Engineer: The target is a CDGSH-type zinc finger domain protein from Planctomycetia: MNSQVDLLQTQPQMNEVIIRTRENGPLVITGPVTIIDHQYSRFDLPPGKNIALCRCGASQNKPFCDGAHRQCGFIATELATGHNSPDASH

The starting design is an antibody Fv: VH: EVQLVESGGGVVQPGGSLRLSCAASGFTISSLNTHWVRQAPGKGLEWVSVIKGSSGSTYYADSVKGRFSISRDDSKNSLYLQMNSLRTEDTALYYCAKEEWLKVPGDDYYALIILVWGQGTTVTVSS VL: QSVLTQPPSASGTPGQRVTISCSGSSSKTAALPVNWYQQLPGTAPKLLIYSNSYRRSGVPDRFSGSKSGTSASLAISGLQSEDEADYYCAARIPNNRIVFGGGTKLTVL

Folding the sequences together gives this model.
């Protein structure tokens, strides 16, 4: 039985803040947000609707993703639904 | 058209002071980080200072810390570098420079890179 | 010494390929992505390459950047006389601070 969800059905609502994990990559925020530092000052945000946050710790523009996860070998493949892989050969 | 125009350079003696200005047009000076970068005659580029866009936080190269002060005036859309206790090794062409978000291939990735430079203003510190 | 090390000079003849290296002095600086600037005589620096390998819009595709392990490289293929300039690598470190390499003077023979 296939438990995969159609991705079109999971697209975010325009009035909702959604945080999506990207496979081996950043946390991606869709929706209006303010991001502040540990002294409560605001960060300047990248352009666009989606804000990608560093998950791997290697970005040179923290807290924002600059693509560094591709070069540091970051692995994060967990899914919220369905089967965990270890594969069926267990 | 984003532009940066430096002014206020000149000749001063060691121990003197000088204030550099950088007039910004085509963007709001507080919208992103802006920098001073200098280049001694016949030498390479040396980063001097930054003021962050939203927070206004400032950082300095060790070689100028305690002597130089970066600031901005939002009403004049201008960046400043106050230089005190000047030394002969501060002799250089001083650029102001602006960061910009440059897209990195893939979705939603951006790098923040110095992209726009002024023409520079010359500071000479000599007896 | 500079945190980022470049050869002080490089040379080539028209049509050839030239590479300019950039390496960090410590393991942390060696891992940093680099940006590449061209400075023609008497002009402000101009961004060519950012984040190791992405070409700025309008830069000819004969300019390319790469990073292998701890060494970044700028390559210029099909060398032309107008490529004679100083070339700087740069990296971002915490708090929006920037470090520049010492620069490489490229001569086209």
């Amino acid at each position: 039985m296939n438990s995969q969800v159609d991705l079109l059905q999971t697209q975010p609502q325009m009035n909702e803040v959604i945080i999506r994990t990207r496979e081996n990559g950043p946390l991606v925020i869709t929706g209006p947000v303010t991001i502040i530092d540990h002294q409560y000052s605001r960060f300047d945000l990248p352009p666009g609707k989606n804000i990608a946050l560093c998950r791997c710790g290697a970005s040179q523009n923290k807290p924002f993703c600059d693509g560094a996860h591709r070069q540091c070998g970051f692995i994060a493949t967990e899914l919220a639904t369905g089967h965990n892989s270890p594969d069926a050969s267990h | 058209e984003v532009q940066l125009v430096e002014s206020g350079g000149g000749v001063v003696q060691p121990g003197g002071s000088l204030r550099l200005s950088c007039a910004a047009s085509g963007f709001t000076i507080s919208s992103l980080n802006t920098h001073w970068v200098r280049q001694a005659p016949g030498k390479g580029l040396e980063w001097v200072s930054v003021i962050k866009g939203s927070s206004g936080s400032t950082y300095y190269a060790d070689s100028v810390k305690g002597r130089f002060s970066i600031s901005r005036d939002d009403s004049k859309n201008s960046l400043y570098l106050q230089m005190n206790s000047l030394r002969t090794e501060d002799t250089a062409l001083y650029y102001c420079a602006k960061e910009e978000w440059l897209k990195v291939p893939g979705d939603d990735y951006y790098a923040l890179i110095i992209l726009v430079w002024g023409q520079g203003t010359t500071v000479t510190v000599s007896s | 010494q500079s945190v980022l090390t470049q050869p002080p000079s490089a040379s080539g003849t028209p049509g050839q390929r030239v590479t300019i290296s950039c390496s960090g002095s410590s393991s942390k600086t060696a891992a940093l992505p680099v940006n590449w600037y061209q400075q023609l005589p008497g002009t402000a620096p101009k961004l060519l390459i950012y984040s190791n390998s992405y070409r700025r819009s309008g830069v000819p595709d004969r300019f390319s950047g790469s990073k292998s392990g701890t060494s970044a490289s700028l390559a210029i293929s099909g060398l032309q006389s107008e490529d004679e300039a100083d070339y700087y690598c740069a990296a971002r470190i915490p708090n929006n601070r920037i470090v520049f390499g010492g620069g490489t003077k490229l001569t086209v023979l």

How does it sit?

Analyst: Every structure and binding effect here is a computed prediction, with no experimental measurement behind it. Numbering runs sequentially along each chain, not by an antibody scheme.

CDR-H3 makes most of the contacts. VH Trp101 lies against the target's Leu45, Pro46, Pro47 and Phe64, and VH Tyr110 shares those prolines. VH Asp108 hydrogen-bonds to target Asn50, VH Tyr109 meets target Pro26, Ala52, Cys65 and His69, and VH Leu112 touches target Asn61. In CDR-H2, VH Ser54 hydrogen-bonds to target Asp44, while VL Leu32 and VL Arg92 meet target Gln60. This design is the current lead.

Engineer: Take VH Ser54 to Asp. The serine bonds to target Asp44 both through the backbone and with a side-chain hydrogen bond. Is this predicted to improve on the current lead?

Analyst: No, it is a predicted step backward. The complex has no reliable modelled arrangement, but a likely cause is that a hydroxyl able to donate to Asp44 gives way to a carboxylate that repels it.

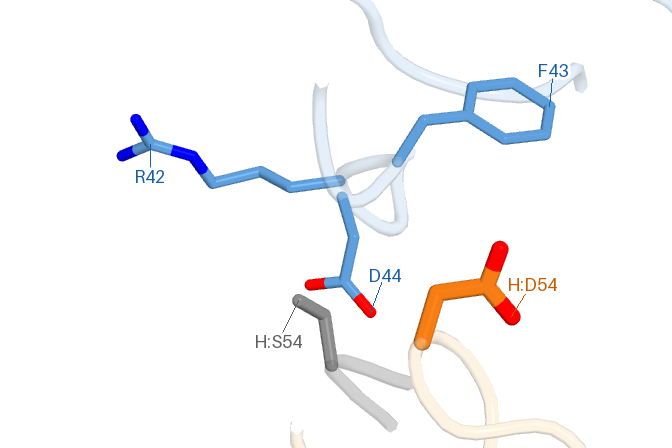
VH Ser54 to Asp beside target Arg42, Phe43 and Asp44, with the old side chain gray, the new one orange and target residues blue. The close-ups each come from a single predicted structure, whose polar contacts are dashed; only those that persist from model to model count as bonds in the text.

Engineer: Next come VH Gly53 to Tyr and VH Tyr110 to Ile. The glycine grazes target Asp44, and the tyrosine rests on Pro46 and Pro47. Would you expect these to help the binder engage?

Analyst: No, they should hinder engagement, and the placement becomes uncertain. Tyrosine may crowd position 53, or isoleucine may miss the flat ring that suits prolines. The two effects can't be separated.

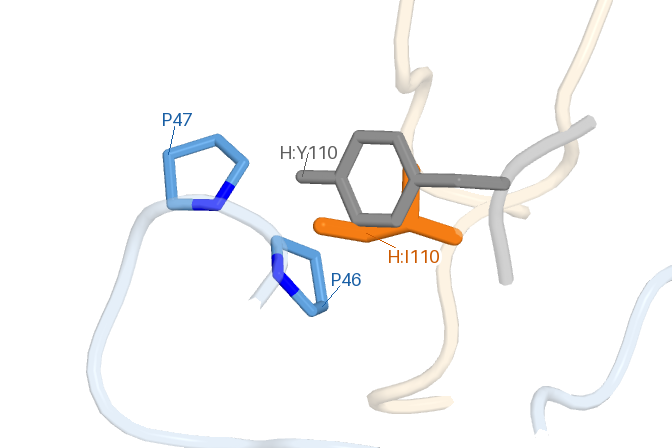
VH Tyr110 to Ile, with target Pro46 and Pro47.

Engineer: Does VH Ser54 to Gly, at that hydrogen-bonding partner of target Asp44, reduce the predicted hold?

Analyst: Yes, the modelled hold is reduced, and no dependable pose emerges. Glycine adds no charge, so repulsion can't explain this one. Losing the hydroxyl is a plausible cost, as is a floppier loop.

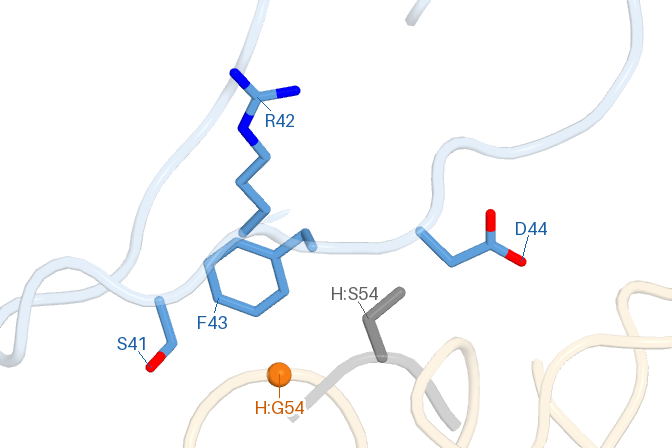
VH Ser54 to Gly, with target Ser41, Arg42, Phe43 and Asp44.

Engineer: Consider VH Ser31 to His with VH Trp101 to Ile. The serine brushes target Asp44, and the tryptophan covers Leu45, Pro46, Pro47 and Phe64. Does this design retain, exceed or fall short of the current lead's predicted binding?

Analyst: It falls short in the prediction, with no trustworthy view of its contacts. I suspect the loss of the broad indole ring, though the histidine could contribute.

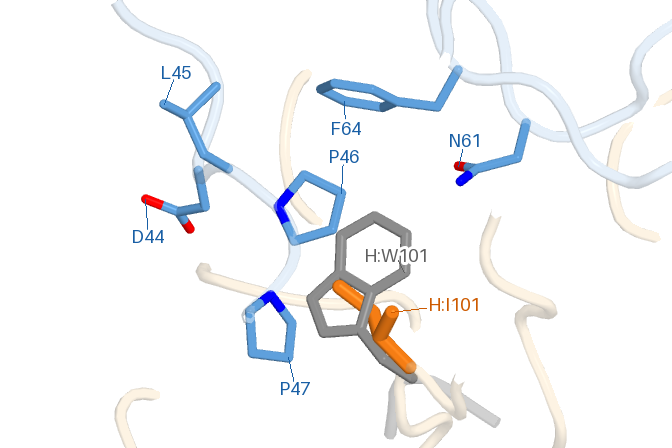
VH Trp101 to Ile, with the target's Leu45, Pro46, Pro47 and Phe64.

Engineer: Is VH Trp101 to Arg alone, over that same patch, a predicted improvement?

Analyst: No, a predicted step backward, and where the binder sits is unclear. Arginine is long, but a flexible, charged side chain probably makes a poor cover for leucine, proline and phenylalanine.

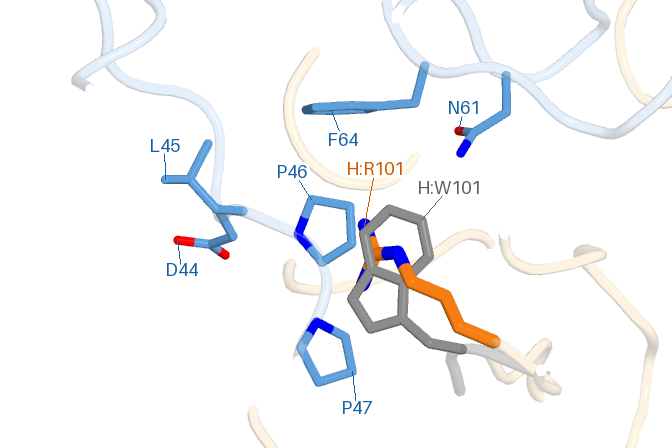
VH Trp101 to Arg, with the target's Leu45, Pro46, Pro47 and Phe64.

Engineer: Now VH Glu99 to Asp and VL Ile93 to Leu, where neither original residue touches the target consistently. Should these help engagement?

Analyst: No, predicted engagement seems unaffected, so the current lead stays. Neither new residue makes steady contact. Elsewhere, VH Leu32 and VH Gly53 pick up contacts with target Asp44, while VL Arg92 loses its packing against Gln60. Conservative swaps off the contact surface apparently matter little here.

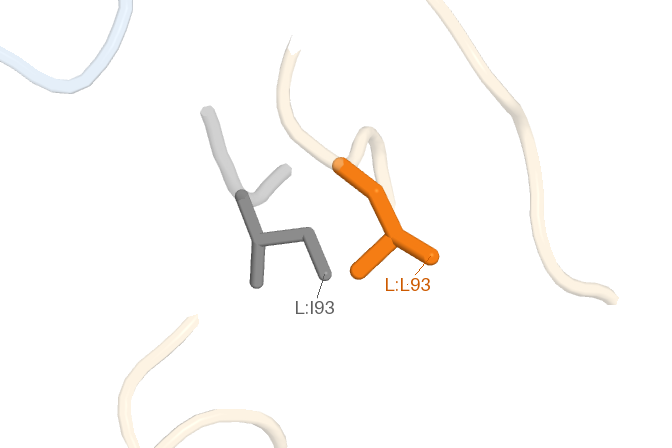
VL Ile93 to Leu, with no target residue near enough to draw.

Engineer: Take VH Asp107 to Glu with VH Tyr110 to Trp. The aspartate only skims target Arg22, and the tyrosine lies on Pro46 and Pro47. Do these reduce the predicted hold?

Analyst: No, the modelled hold becomes much firmer, and this design is now the current lead. VH Glu107 lies against target Arg70 and forms a salt bridge with it, while VH Trp110 keeps both prolines. VH Asp108 gains target Val28, and VH Tyr109 trades Pro26 and Ala52 for Asp66.

Glutamate's extra methylene plausibly supplies the reach to Arg70, and tryptophan offers the prolines a wider face. Since the swaps arrive together, neither gets sole credit.

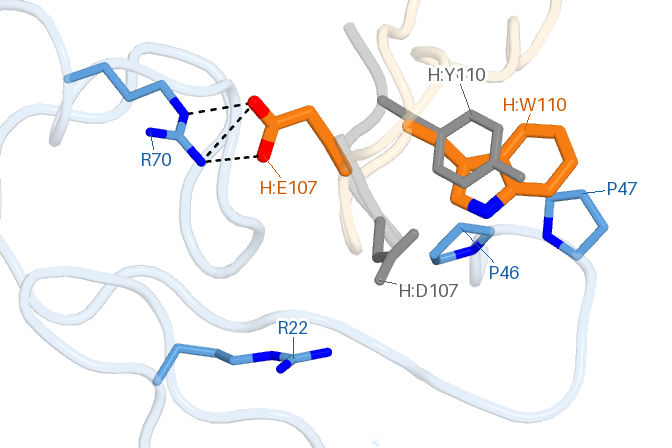
VH Tyr110 to Trp and VH Asp107 to Glu, with target Arg22, Pro46, Pro47 and Arg70.

Engineer: What about VH Ser54 to Thr with VH Glu107 to Thr? These are the partners of target Asp44 and Arg70, respectively. How does predicted binding compare with the current lead's?

Analyst: It is predicted to fall far short. VH Thr54 keeps both hydrogen bonds to Asp44, but VH Thr107 hardly reaches Arg70 and the salt bridge is gone. VH Asp108 gains one with target Arg20, evidently not enough. The contacts point toward position 107, although a cost from the extra methyl at 54 isn't excluded.

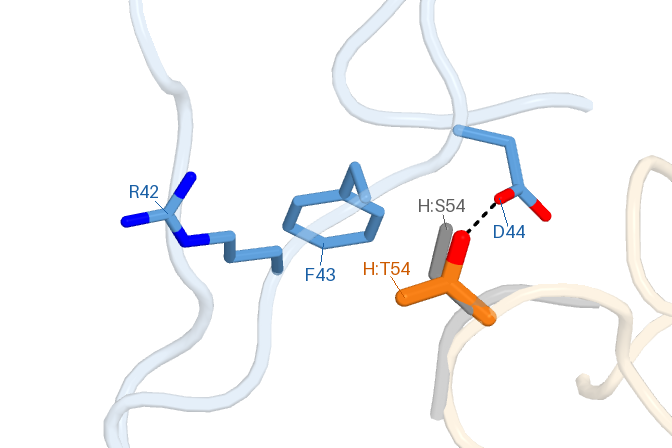
VH Ser54 to Thr, with target Arg42, Phe43 and Asp44.

Engineer: Then VH Glu107 to Asp and VH Trp110 to Ser, at the Arg70 salt bridge and the target's proline pair. Is that a predicted improvement?

Analyst: No, a large predicted step backward, without a credible pose. Aspartate keeps the charge but shortens the reach, and serine offers the prolines little surface. The starting design holds a pose with Asp107 and an aromatic at 110, so I suspect the serine especially.

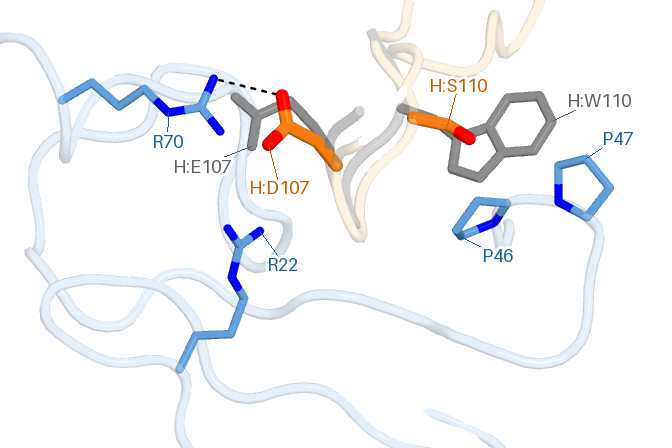
VH Glu107 to Asp and VH Trp110 to Ser, with target Arg22, Pro46, Pro47 and Arg70.

Engineer: In the current lead, VH Leu32 leans on target Asp44 and VH Ser54 hydrogen-bonds to it. Would you expect VH Leu32 to Ile with VH Ser54 to Asp to help engagement?

Analyst: No, they should hinder it. VH Ile32 makes only glancing contact. VH Asp54 keeps the backbone hydrogen bond but puts its negative charge beside Asp44, and VH Trp101 loses a hydrogen bond to the backbone of target Leu45. Repulsion fits the earlier aspartate result, though the isoleucine may add to the cost.

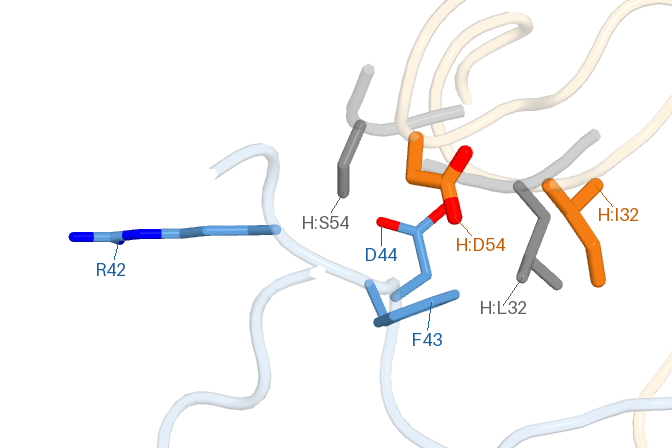
VH Ser54 to Asp and VH Leu32 to Ile, with target Arg42, Phe43 and Asp44.

Engineer: Does VH Trp101 to Ile by itself reduce the predicted hold? Here the tryptophan has that bond to target Leu45, along with its nonpolar contacts.

Analyst: Yes, the modelled hold is greatly reduced, and the binder has no settled placement. This isolates the swap and suggests that hydrophobicity alone is insufficient. Isoleucine lacks both the indole's breadth and its NH donor.

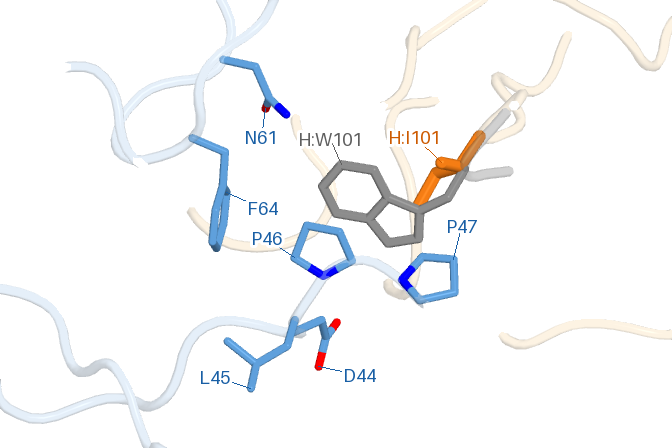
VH Trp101 to Ile, with target Asp44, Leu45, Pro46, Pro47, Asn61 and Phe64.

Engineer: VH Gly53 makes just a faint contact with target Asp44. With VH Gly53 to Thr, is the current lead's predicted binding retained, exceeded or missed?

Analyst: The prediction falls short of it. VH Thr53 gains a hydrogen bond to Asp44, but VH Trp101 loses its bond to Leu45 and its packing against Leu45 and Phe64. The added bulk seems to shift the fit, buying one polar contact at the expense of a more valuable patch.

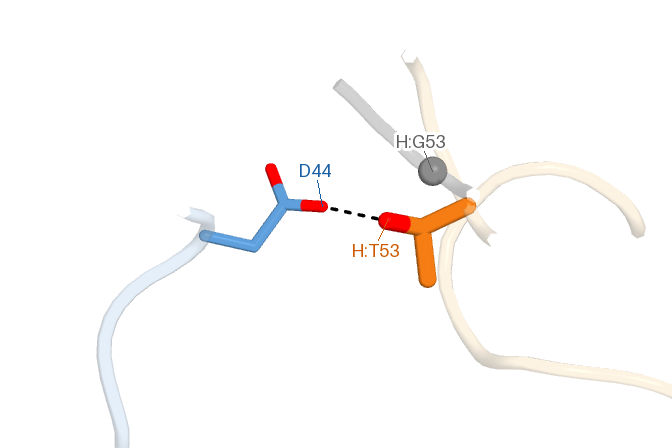
VH Gly53 to Thr, with target Asp44.

Engineer: Is VH Trp101 to Glu, on the target's Leu45, Pro46, Pro47 and Phe64, a predicted improvement?

Analyst: No, a major predicted step backward, and the modelled pose can't be trusted. Burying a carboxylate there is probably costly. With positive, negative and aliphatic replacements all faring worse, the common factor appears to be the missing indole.

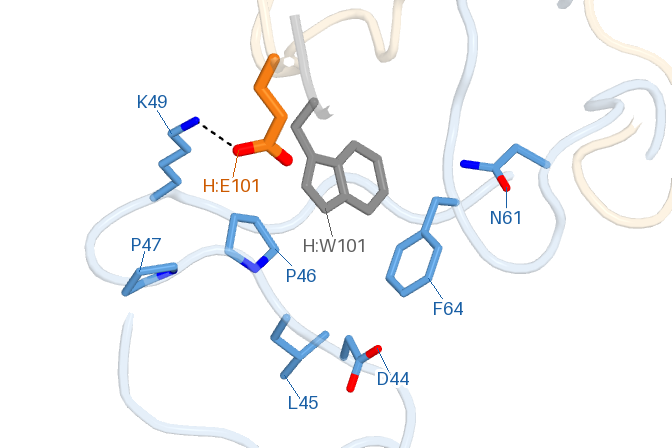
VH Trp101 to Glu, with target Leu45, Pro46, Pro47, Lys49 and Phe64.

Engineer: VH Tyr109 now lies along target Cys65, Asp66, Gly67 and His69. Should VH Tyr109 to Arg help engagement?

Analyst: No, it should hinder engagement severely. The arginine keeps only Cys65 and forms no salt bridge with Asp66. VH Glu107 also loses its packing against Arg70. VH Asp108 gains a salt bridge to target Arg20 and VH Trp110 a hydrogen bond to Pro47's backbone, but these don't compensate. The ring's shape likely matters more here than an opposite charge.

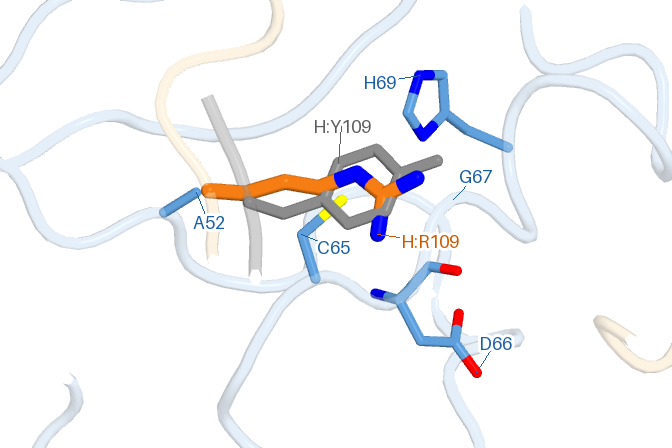
VH Tyr109 to Arg, with target Ala52, Cys65, Asp66, Gly67 and His69.

Engineer: In CDR-L1, VL Ala30 has no consistent target contact. Does VL Ala30 to Lys reduce the predicted hold?

Analyst: No, the modelled hold becomes firmer, making this the current lead. The lysine merely brushes target Gln71, while neighbouring VL Ala31 gains contact with target Ala68. The loop may settle closer to that helix, but the lysine's own contacts don't explain the gain.

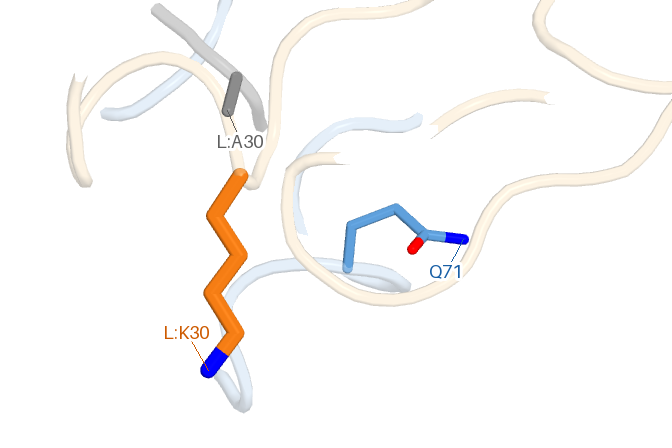
VL Ala30 to Lys near target Gln71, with the old binder laid onto the new pose.

Engineer: In CDR-L3, VL Pro94 lightly touches target Gln60. Where does VL Pro94 to Asp leave predicted binding relative to the current lead?

Analyst: It is predicted to exceed it, so this swap is carried forward too. VL Asp94 makes a backbone hydrogen bond with Gln60. VL Asn95 adds a backbone-to-backbone bond with Gln60 and a bond to the backbone of target Asn61, and VH Leu32 gains contact with Asp44. Replacing proline frees a backbone NH and relaxes the loop's geometry, which may matter more than aspartate's charge.

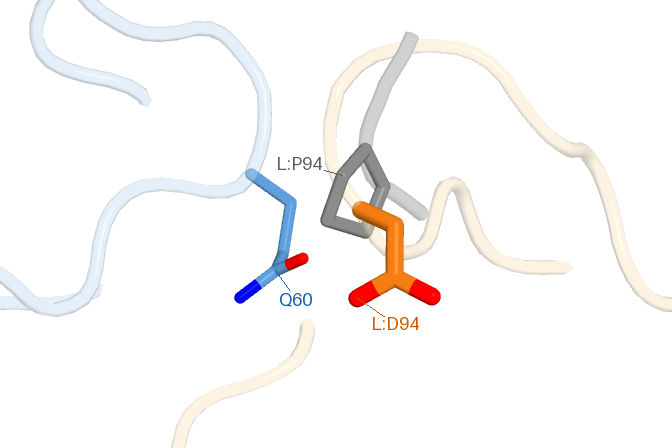
VL Pro94 to Asp, with target Gln60.

Engineer: Take VH Ser31 to Asn with VL Leu32 to Phe. The serine grazes target Asp44, and the leucine rests against Gln60. Is this a predicted improvement?

Analyst: No, the prediction is roughly equal, and the current lead stands. Both new residues keep much the same contacts. VH Leu32 loses Asp44, VL Ala31 loses Ala68, and VL Asp94 loses its bond to Gln60. The contacts don't explain why those losses cost so little.

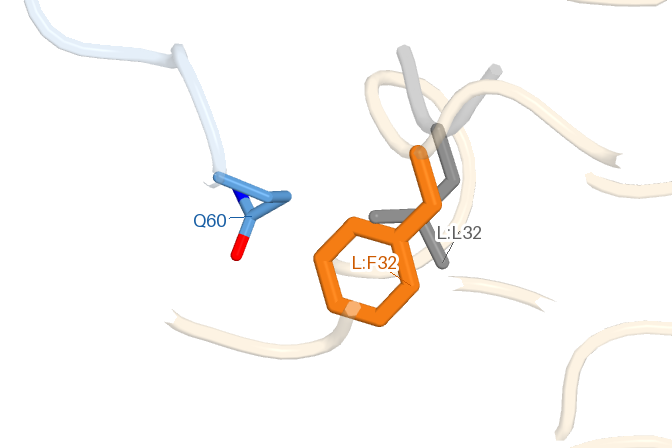
VL Leu32 to Phe, with target Gln60.

Engineer: VH Ile113 makes no lasting contact with the target. Would you expect VH Ile113 to Val to help engagement?

Analyst: No, predicted engagement seems unaffected, and the swap isn't kept. Valine also stays off the target, so trimming one carbon presumably changes little.

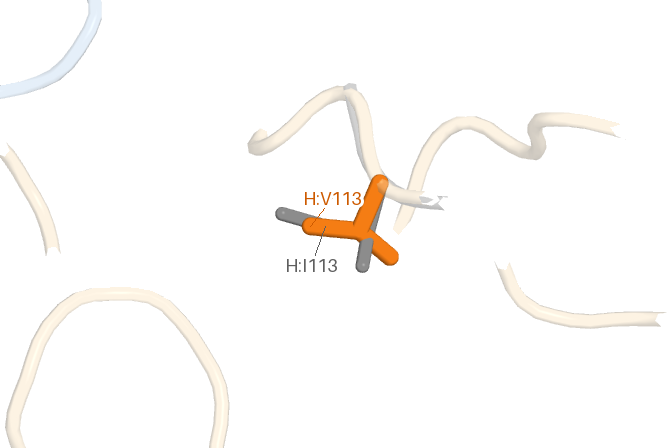
VH Ile113 to Val, with no target residue within drawing range.

Engineer: Which design comes out best overall?

Analyst: The one carrying VH Asp107 to Glu, VH Tyr110 to Trp, VL Ala30 to Lys and VL Pro94 to Asp. It is predicted to bind far better than the start, with a confidently modelled interface.

Its sequence is: VH: EVQLVESGGGVVQPGGSLRLSCAASGFTISSLNTHWVRQAPGKGLEWVSVIKGSSGSTYYADSVKGRFSISRDDSKNSLYLQMNSLRTEDTALYYCAKEEWLKVPGEDYWALIILVWGQGTTVTVSS VL: QSVLTQPPSASGTPGQRVTISCSGSSSKTKALPVNWYQQLPGTAPKLLIYSNSYRRSGVPDRFSGSKSGTSASLAISGLQSEDEADYYCAARIDNNRIVFGGGTKLTVL

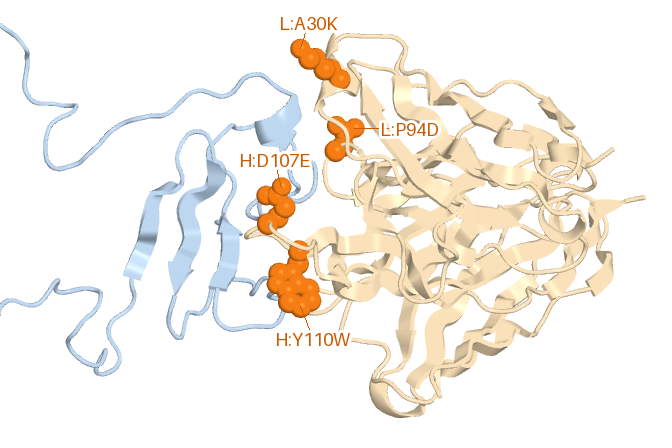
The whole final complex, with the target pale blue, the binder pale orange and side chains that differ from the start as orange spheres.

Engineer: So what does this target want from a binder?

Analyst: The predictions favor broad aromatic faces in CDR-H3. VH Trp101 covers target Leu45, Pro46, Pro47 and Phe64, VH Trp110 shares the prolines, and VH Tyr109 follows Cys65, Asp66, Gly67 and His69. Beside them, acids meet the target's arginines: the longer VH Glu107 pairs with Arg70, and VH Asp108 with Arg22, though position 108 is never varied.

At target Asp44, they favor a small hydroxyl at VH 54 with glycine at VH 53. In VL, they favor Asp94 over proline, with CDR-L3 hydrogen-bonding along target Gln60 to Lys62, and Lys30, with neighbouring Ala31 against Ala68, Gln71 and Cys72.

They disfavor smaller or charged replacements for the aromatics, a negative charge beside Asp44, and added bulk at VH 53. A new hydrogen bond or salt bridge is not expected to pay if it comes at the cost of the aromatic packing.